Editing a minibinder against a DUF192 domain-containing protein

The target was a DUF192 domain-containing protein from Candidatus Colwellbacteria.

Target sequence: MKEIELYLKNRRLTVELADTLPRKAKGLMFRKKLESGKGMLFVFKKNQSIPIWMFGMRIPIDIIWINSAKEVVHIERDVEPCTSMHCPIMKSQTPSQYVLEVNAGLSNELGLTINELVSFNLI

Starting binder sequence: DVYKRILKNEEFKKLLKEIKEKGATDEVLDKLDEFYKTNEDGKKLYDLYEKDVENDEGAVIYLLAAIFIYAHEEANQ

Structure prediction before any mutation:
């Protein structure tokens, strides 16, 4: 499992990379907890419409869409797990290249808003 | 078409069976990624997924992958 450091405002996170189709598809499914300072960064090849759902999730999270310039373009806060095949699909209207998933409440704790820069390196 | 071909592909079926037996481990997920990138049937889906999810087809492929993993991991319980 590949991990990188990512800064969300003043908060340092250690995030797992979901950079292949199967790893992105699994995401954080089945996880009973996400440790403090941990998360997952979904990496796509280009700016596009990225659908996210909570199918198979066991914990609530904040979902943060980030564009190719590493700017926050959309935030879904305190998103609950989904236990059925009728899970809502969430998307950003603004194209994004990354999706960051973290524990529910962190985005509110940090006062995270649209257009914030997120600092990380994939190389 | 591409969906019908992948569901009949013997290598794909073996990988899904491995999820059922061992769970969706990092090892099995990496084998699935290799399948999508090298297998003739897998690559056709992968190319559609990678092309651009601006249309709904790429999104469907991404979400279907999650459903297949969930179904086979759930059966492993």

All the structures and effects described here came from computation, and none was measured by experiment.

Following the binder edit Tyr49→Met, predicted binding to the target was greatly reduced relative to the starting design, our reference. From helix 4, the tyrosine had rested against target Leu21 and hydrogen-bonded to target Lys24. Methionine offered neither a ring nor a hydroxyl, and the variant could not be placed reliably on the target.

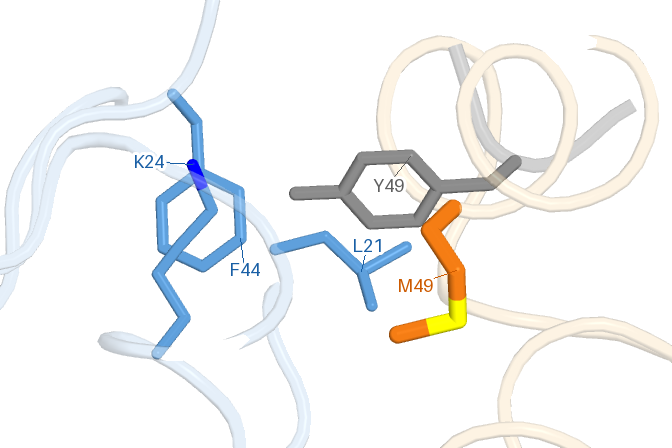
Tyr49→Met, with the old side chain in gray, the new one in orange, and target Leu21, Lys24 and Phe44 in blue. Here and below, any dashes link polar atoms that lie close in one sampled model; a bond that most other predictions lack is treated as absent in the text.

Consider Asp52→Glu. Relative to the reference, predicted affinity was about the same, and the edit was not kept. This loop aspartate had touched target Lys46, whereas the longer glutamate kept the charge but found no lasting partner. That particular contact therefore seemed dispensable.

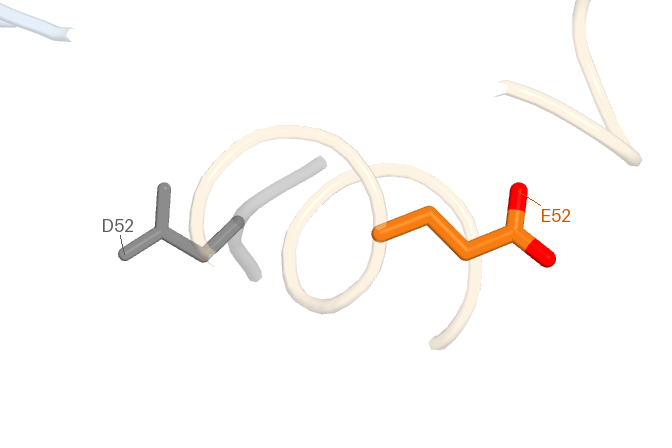
Asp52→Glu, with the old binder laid onto the new pose and no target residue near enough to draw.

According to the structural model, Tyr49→Leu sharply decreased binding, and no dependable pose emerged. Leucine might have suited target Leu21, but it could not replace the hydrogen bond to target Lys24. Together with the methionine result, this suggested that hydrophobicity alone was insufficient here.

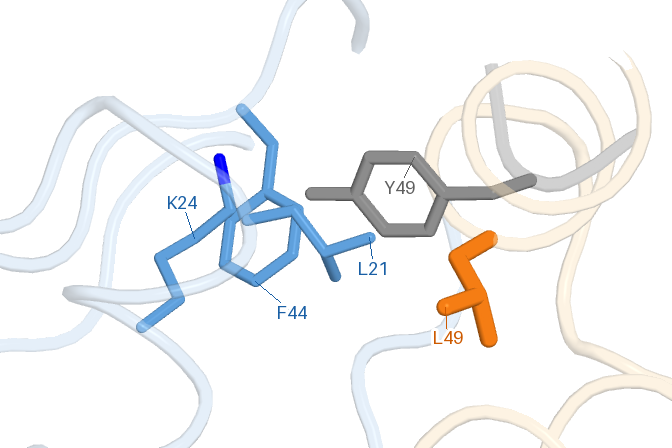
Tyr49→Leu beside target Leu21, Lys24 and Phe44.

After Asp56→Met, predicted affinity was much lower. The loop aspartate had only grazed target Lys91, and methionine made no stable contact. Elsewhere, binder Tyr36 lost its packing against target Leu21 and Pro22, so the cost may have come indirectly, through a change in how the binder sat.

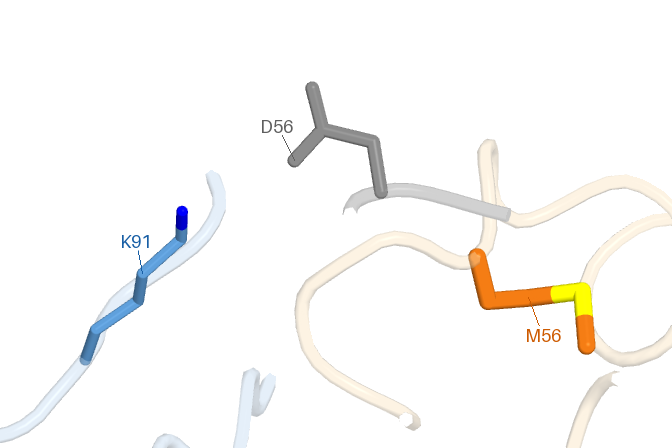
Asp56→Met beside target Lys91.

Following Glu50→Phe, modelled binding was greatly reduced. This helix 4 glutamate had lain against target Lys45 and formed a salt bridge with it. Phenylalanine put an uncharged ring in its place, and the binding pose became uncertain, plausibly because the lysine had lost its partner.

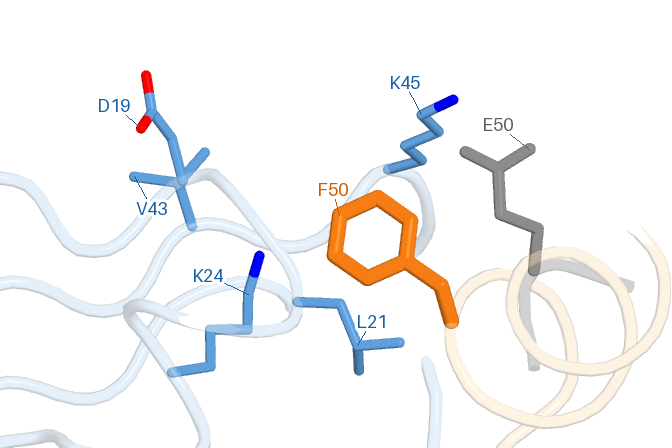
Glu50→Phe among target Asp19, Leu21, Lys24, Val43 and Lys45.

Consider Asp30→Glu together with Asp33→Lys, both in helix 3. Expected affinity fell far below that of the reference. Binder Asp30 had formed a salt bridge with target Arg23, while binder Asp33 had sat against target Thr20 and Pro22. Lengthening one acid could have upset the bridge, and reversing the other's charge could have repelled this basic target helix. With two edits and no trustworthy pose, the blame could not be assigned.

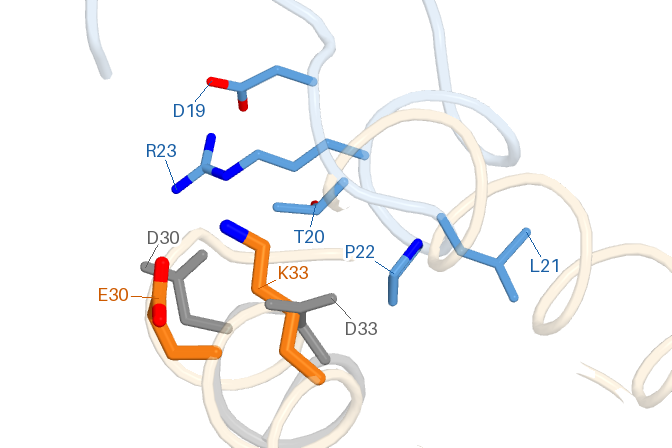
Asp30→Glu and Asp33→Lys, laid onto the earlier design's pose, near target Thr20, Pro22 and Arg23.

According to the model, Asp26→Tyr combined with Val53→Lys strongly decreased binding. The helix 3 aspartate had touched target Met1 and paired with the charge of target Arg23. The loop valine had met target Gln48 through packing and a backbone hydrogen bond. The variant had no convincing placement. Losing an acid and adding a base probably suited this basic surface poorly, though either edit might have been responsible.

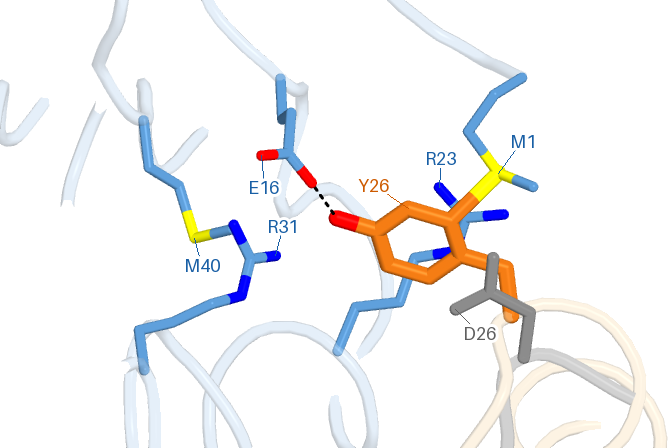
Asp26→Tyr with nearby target residues, including Met1 and Arg23.

After Tyr62→Ala, computed affinity was much lower. The helix 5 ring had leaned on target Lys24 and Pro51, whereas alanine touched target Trp53. Binder Val60 and Ala65 gained contacts, but binder Tyr46 left target Leu21 and binder Val53 stopped packing against target Gln48. Removing so much side chain apparently reseated the binder less favorably.

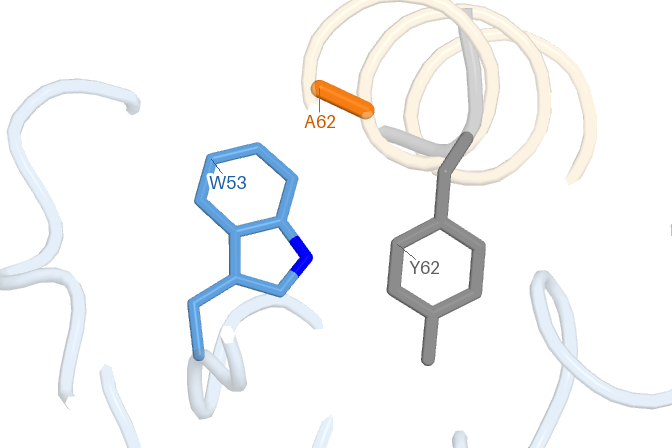
Tyr62→Ala near target Trp53, with the old binder laid onto the new pose.

Following Val53→Asp, predicted binding was greatly reduced. Aspartate retained neither the valine's packing nor its backbone hydrogen bond with target Gln48, and new contacts along binder helix 5 did not compensate. A side chain can influence a backbone bond by changing a loop's shape, which may have happened here.

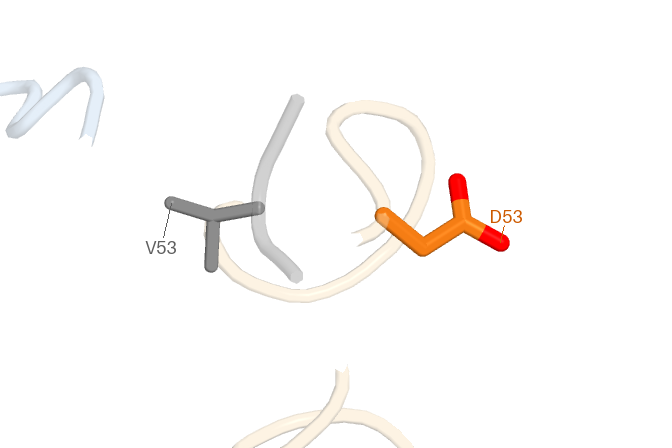
Valine 53 and its replacement in Val53→Asp, with the old binder laid onto the new pose and no target residue within drawing range.

Consider Asp52→His. Predicted affinity was lowered greatly, and the model could not settle on a pose. Recall that glutamate had been tolerated here even without touching target Lys46. One reading was that negative charge near that lysine mattered more than direct contact.

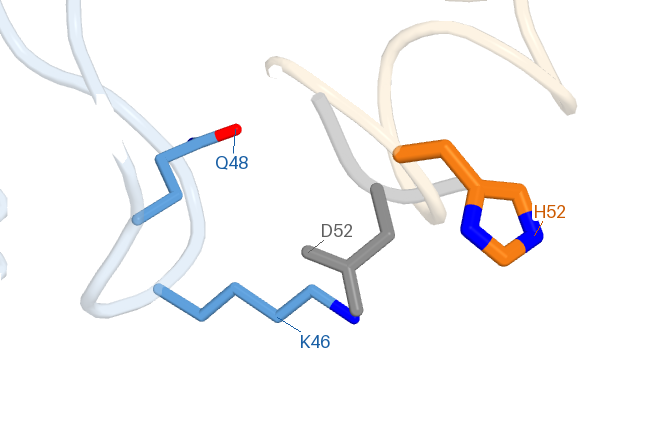
Asp52→His, laid onto the earlier design's pose, beside target Lys46 and Gln48.

According to the structural model, Leu29→Ile decreased binding steeply. The helix 3 leucine had nestled among target Pro22, Arg23 and Lys26. Isoleucine has the same size but branches closer to the backbone, which may have spoiled the fit, although the pose was too uncertain to tell. The starting design remained the reference.

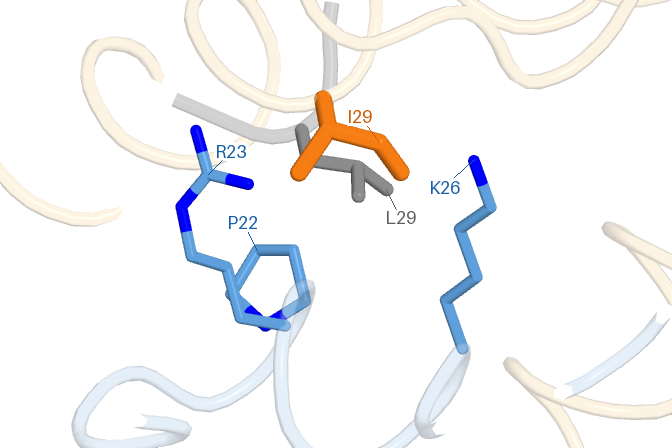
Leu29→Ile among target Pro22, Arg23 and Lys26.

After Tyr49→Phe and Glu57→Lys together, expected affinity was lower, and neither edit was kept. Phenylalanine lay against target Leu21, Lys24 and Phe44 but lacked the hydrogen bond to the lysine. Binder loop position 57 had no regular partner before or after. The milder loss than with methionine or leucine hinted that the ring was useful, but the missing hydroxyl could not be separated from the charge reversal.

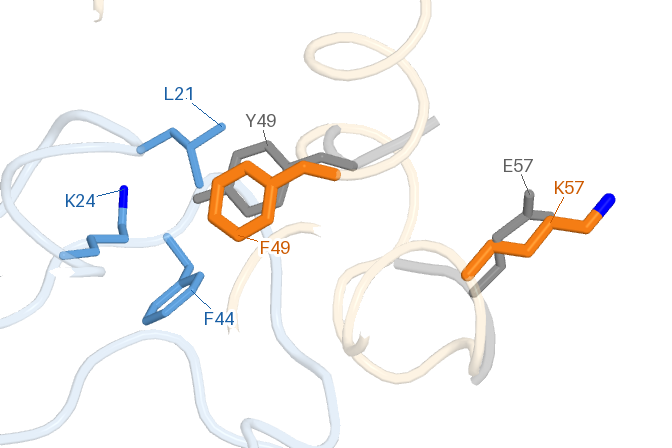
Tyr49→Phe and Glu57→Lys, shown with target Leu21, Lys24 and Phe44.

Following Ile69→Tyr, predicted binding was enhanced, and this variant became the reference. The helix 5 isoleucine had touched target Pro22, Lys26 and Met29. Tyrosine kept the methionine and reached target Phe55 and Gly56 instead, while binder Val60 gained target Leu21. A broad aromatic ring probably covered this hydrophobic patch more effectively.

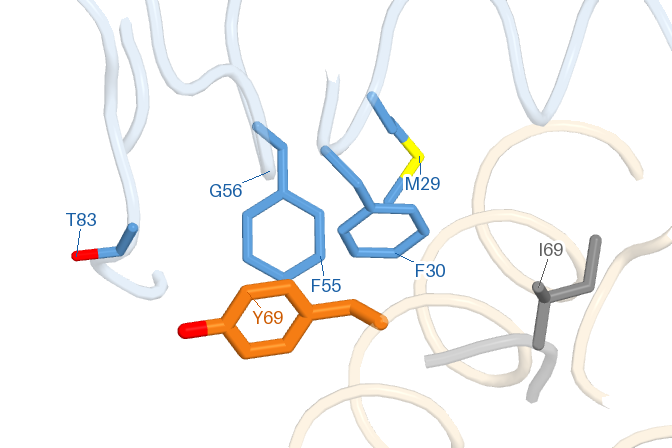
Ile69→Tyr near target Met29, Phe30, Phe55 and Gly56, with the old binder laid onto the new pose.

Consider Phe68→Ile, one residue away. Relative to the new reference, modelled affinity was raised, and the edit was carried forward with Tyr69. Phenylalanine had rested on target Ala25 and Lys26, whereas isoleucine met target Met29 and Phe30, natural partners for a nonpolar side chain. Binder Glu54 also gained a hydrogen bond to the backbone of target Ser49, binder Glu57 a salt bridge with target Lys91, and binder Tyr49 packing against target Lys24. The benefit may thus have been spread across the interface.

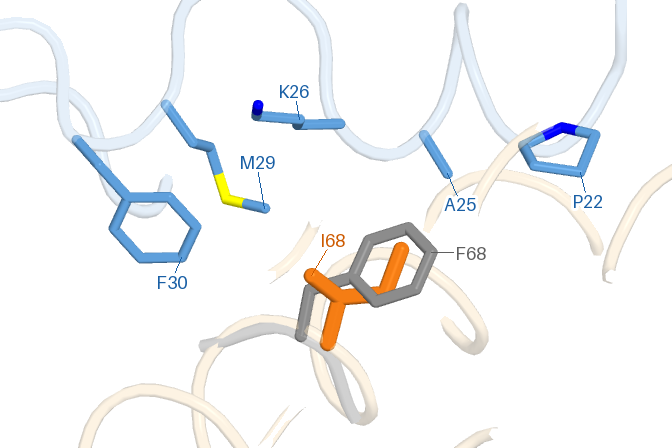
Phe68→Ile among target Pro22, Ala25, Lys26, Met29 and Phe30.

According to the model, Glu57→Gln left binding essentially unaffected, so the glutamate stayed. Glutamine gave up the salt bridge with target Lys91 but touched target Phe44 and hydrogen-bonded to target Gln48. Other contacts slipped, including the bond from binder Glu54 to target Ser49. Gains and losses appeared to cancel.

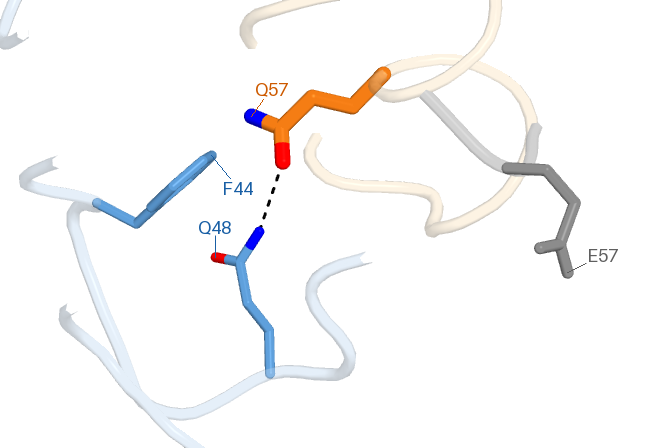
Glu57→Gln near target Phe44 and Gln48, with the old binder laid onto the new pose.

After Ile19→Leu and Tyr62→Gln together, predicted affinity was higher, and both edits entered the reference. Binder position 19, in helix 2, made no persistent target contact in either form. By now, binder Tyr62 had lain along target Pro51, Ile52 and Trp53, hydrogen-bonding to the proline's backbone. Glutamine kept only the tryptophan. Binder Ile68 gained target Ala25 and Lys26, while binder Glu73 lost a salt bridge with target Arg58. These contacts did not clearly explain the gain, and neither edit was tested alone. Alanine had also touched that tryptophan and fared badly, though in a different background.

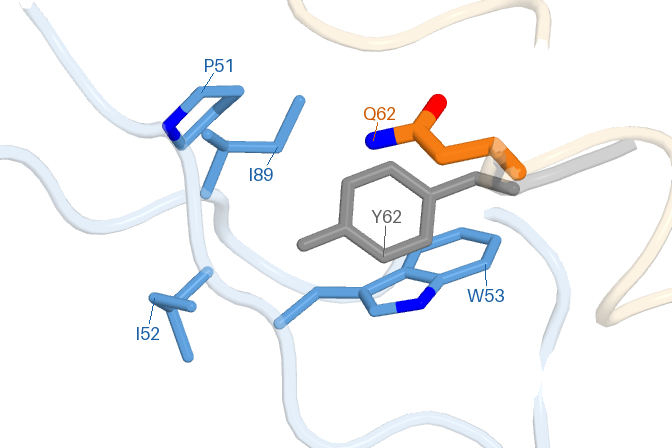
Tyr62→Gln beside target Pro51, Ile52, Trp53 and Ile89.

Following Asp33→Asn, computed binding was reduced, and the aspartate was retained. Both side chains sat against target Thr20 and Pro22, but contacts elsewhere were lost, including the backbone hydrogen bond from binder Lys51 to target Lys46. Because the two residues are so alike in shape, the result pointed to a role for negative charge beside the basic target helix.

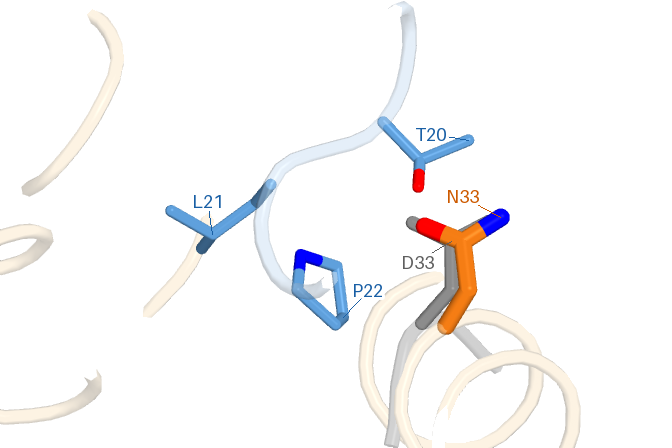
Asp33→Asn beside target Thr20, Leu21 and Pro22.

Consider Ala75→Arg. Predicted affinity was neither appreciably raised nor lowered, and the reference stood. Near the end of helix 5, neither side chain engaged the target consistently, which probably explained why so large a chemical change mattered so little.

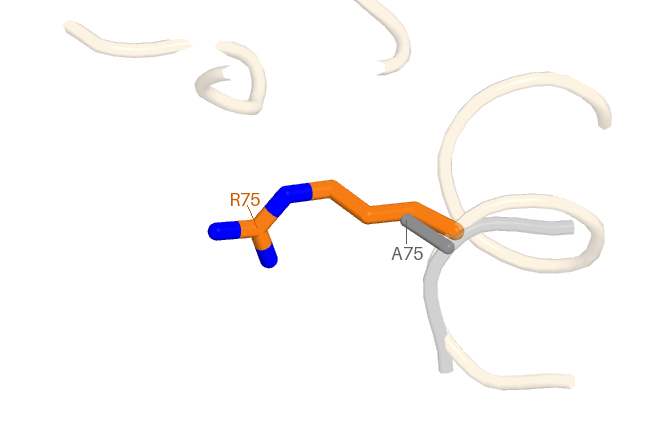
Ala75→Arg, with no target residue close enough to be shown.

The best design overall carried Ile19→Leu, Tyr62→Gln, Phe68→Ile and Ile69→Tyr. It was predicted to bind far better than the starting design, with a confidently modelled interface.

Final binder sequence: DVYKRILKNEEFKKLLKELKEKGATDEVLDKLDEFYKTNEDGKKLYDLYEKDVENDEGAVIQLLAAIIYYAHEEANQ

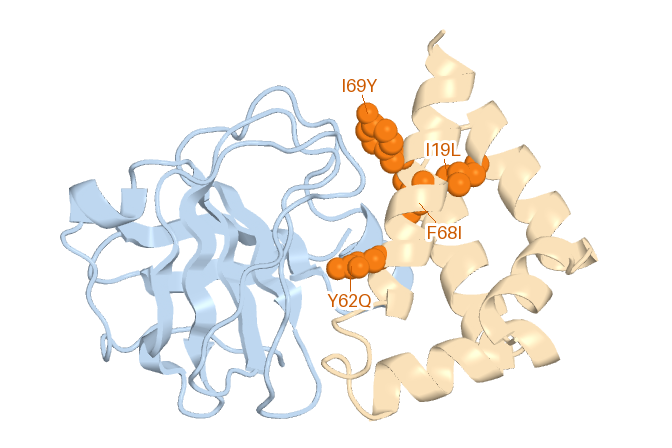
The whole final complex, with the target in pale blue, the binder in pale orange and the side chains that differ from the start as orange spheres.

So what did this target want from a binder? The predictions favored hydrophobic cover for target Met29, Phe30 and Phe55, supplied by a branched aliphatic residue at binder position 68 and a tyrosine at 69. Along the target helix from Leu21 to Lys26, they favored leucine at binder position 29 and tyrosine, with its ring and hydroxyl, at 49. Around these, they favored acids: binder Asp26 and Asp30 facing target Arg23, binder Glu50 facing target Lys45, and negative charge at binder positions 33 and 52. Valine suited binder position 53, and glutamine at 62 did well against target Trp53, at least alongside binder Leu19.

The predictions argued against replacing those acids with neutral or basic residues, putting aliphatic side chains at binder position 49, moving the branch point at 29, or cutting 62 back to alanine. They also disfavored aspartate at 53 and methionine at 56, a reminder that even a loop residue with little target contact could matter to the fit.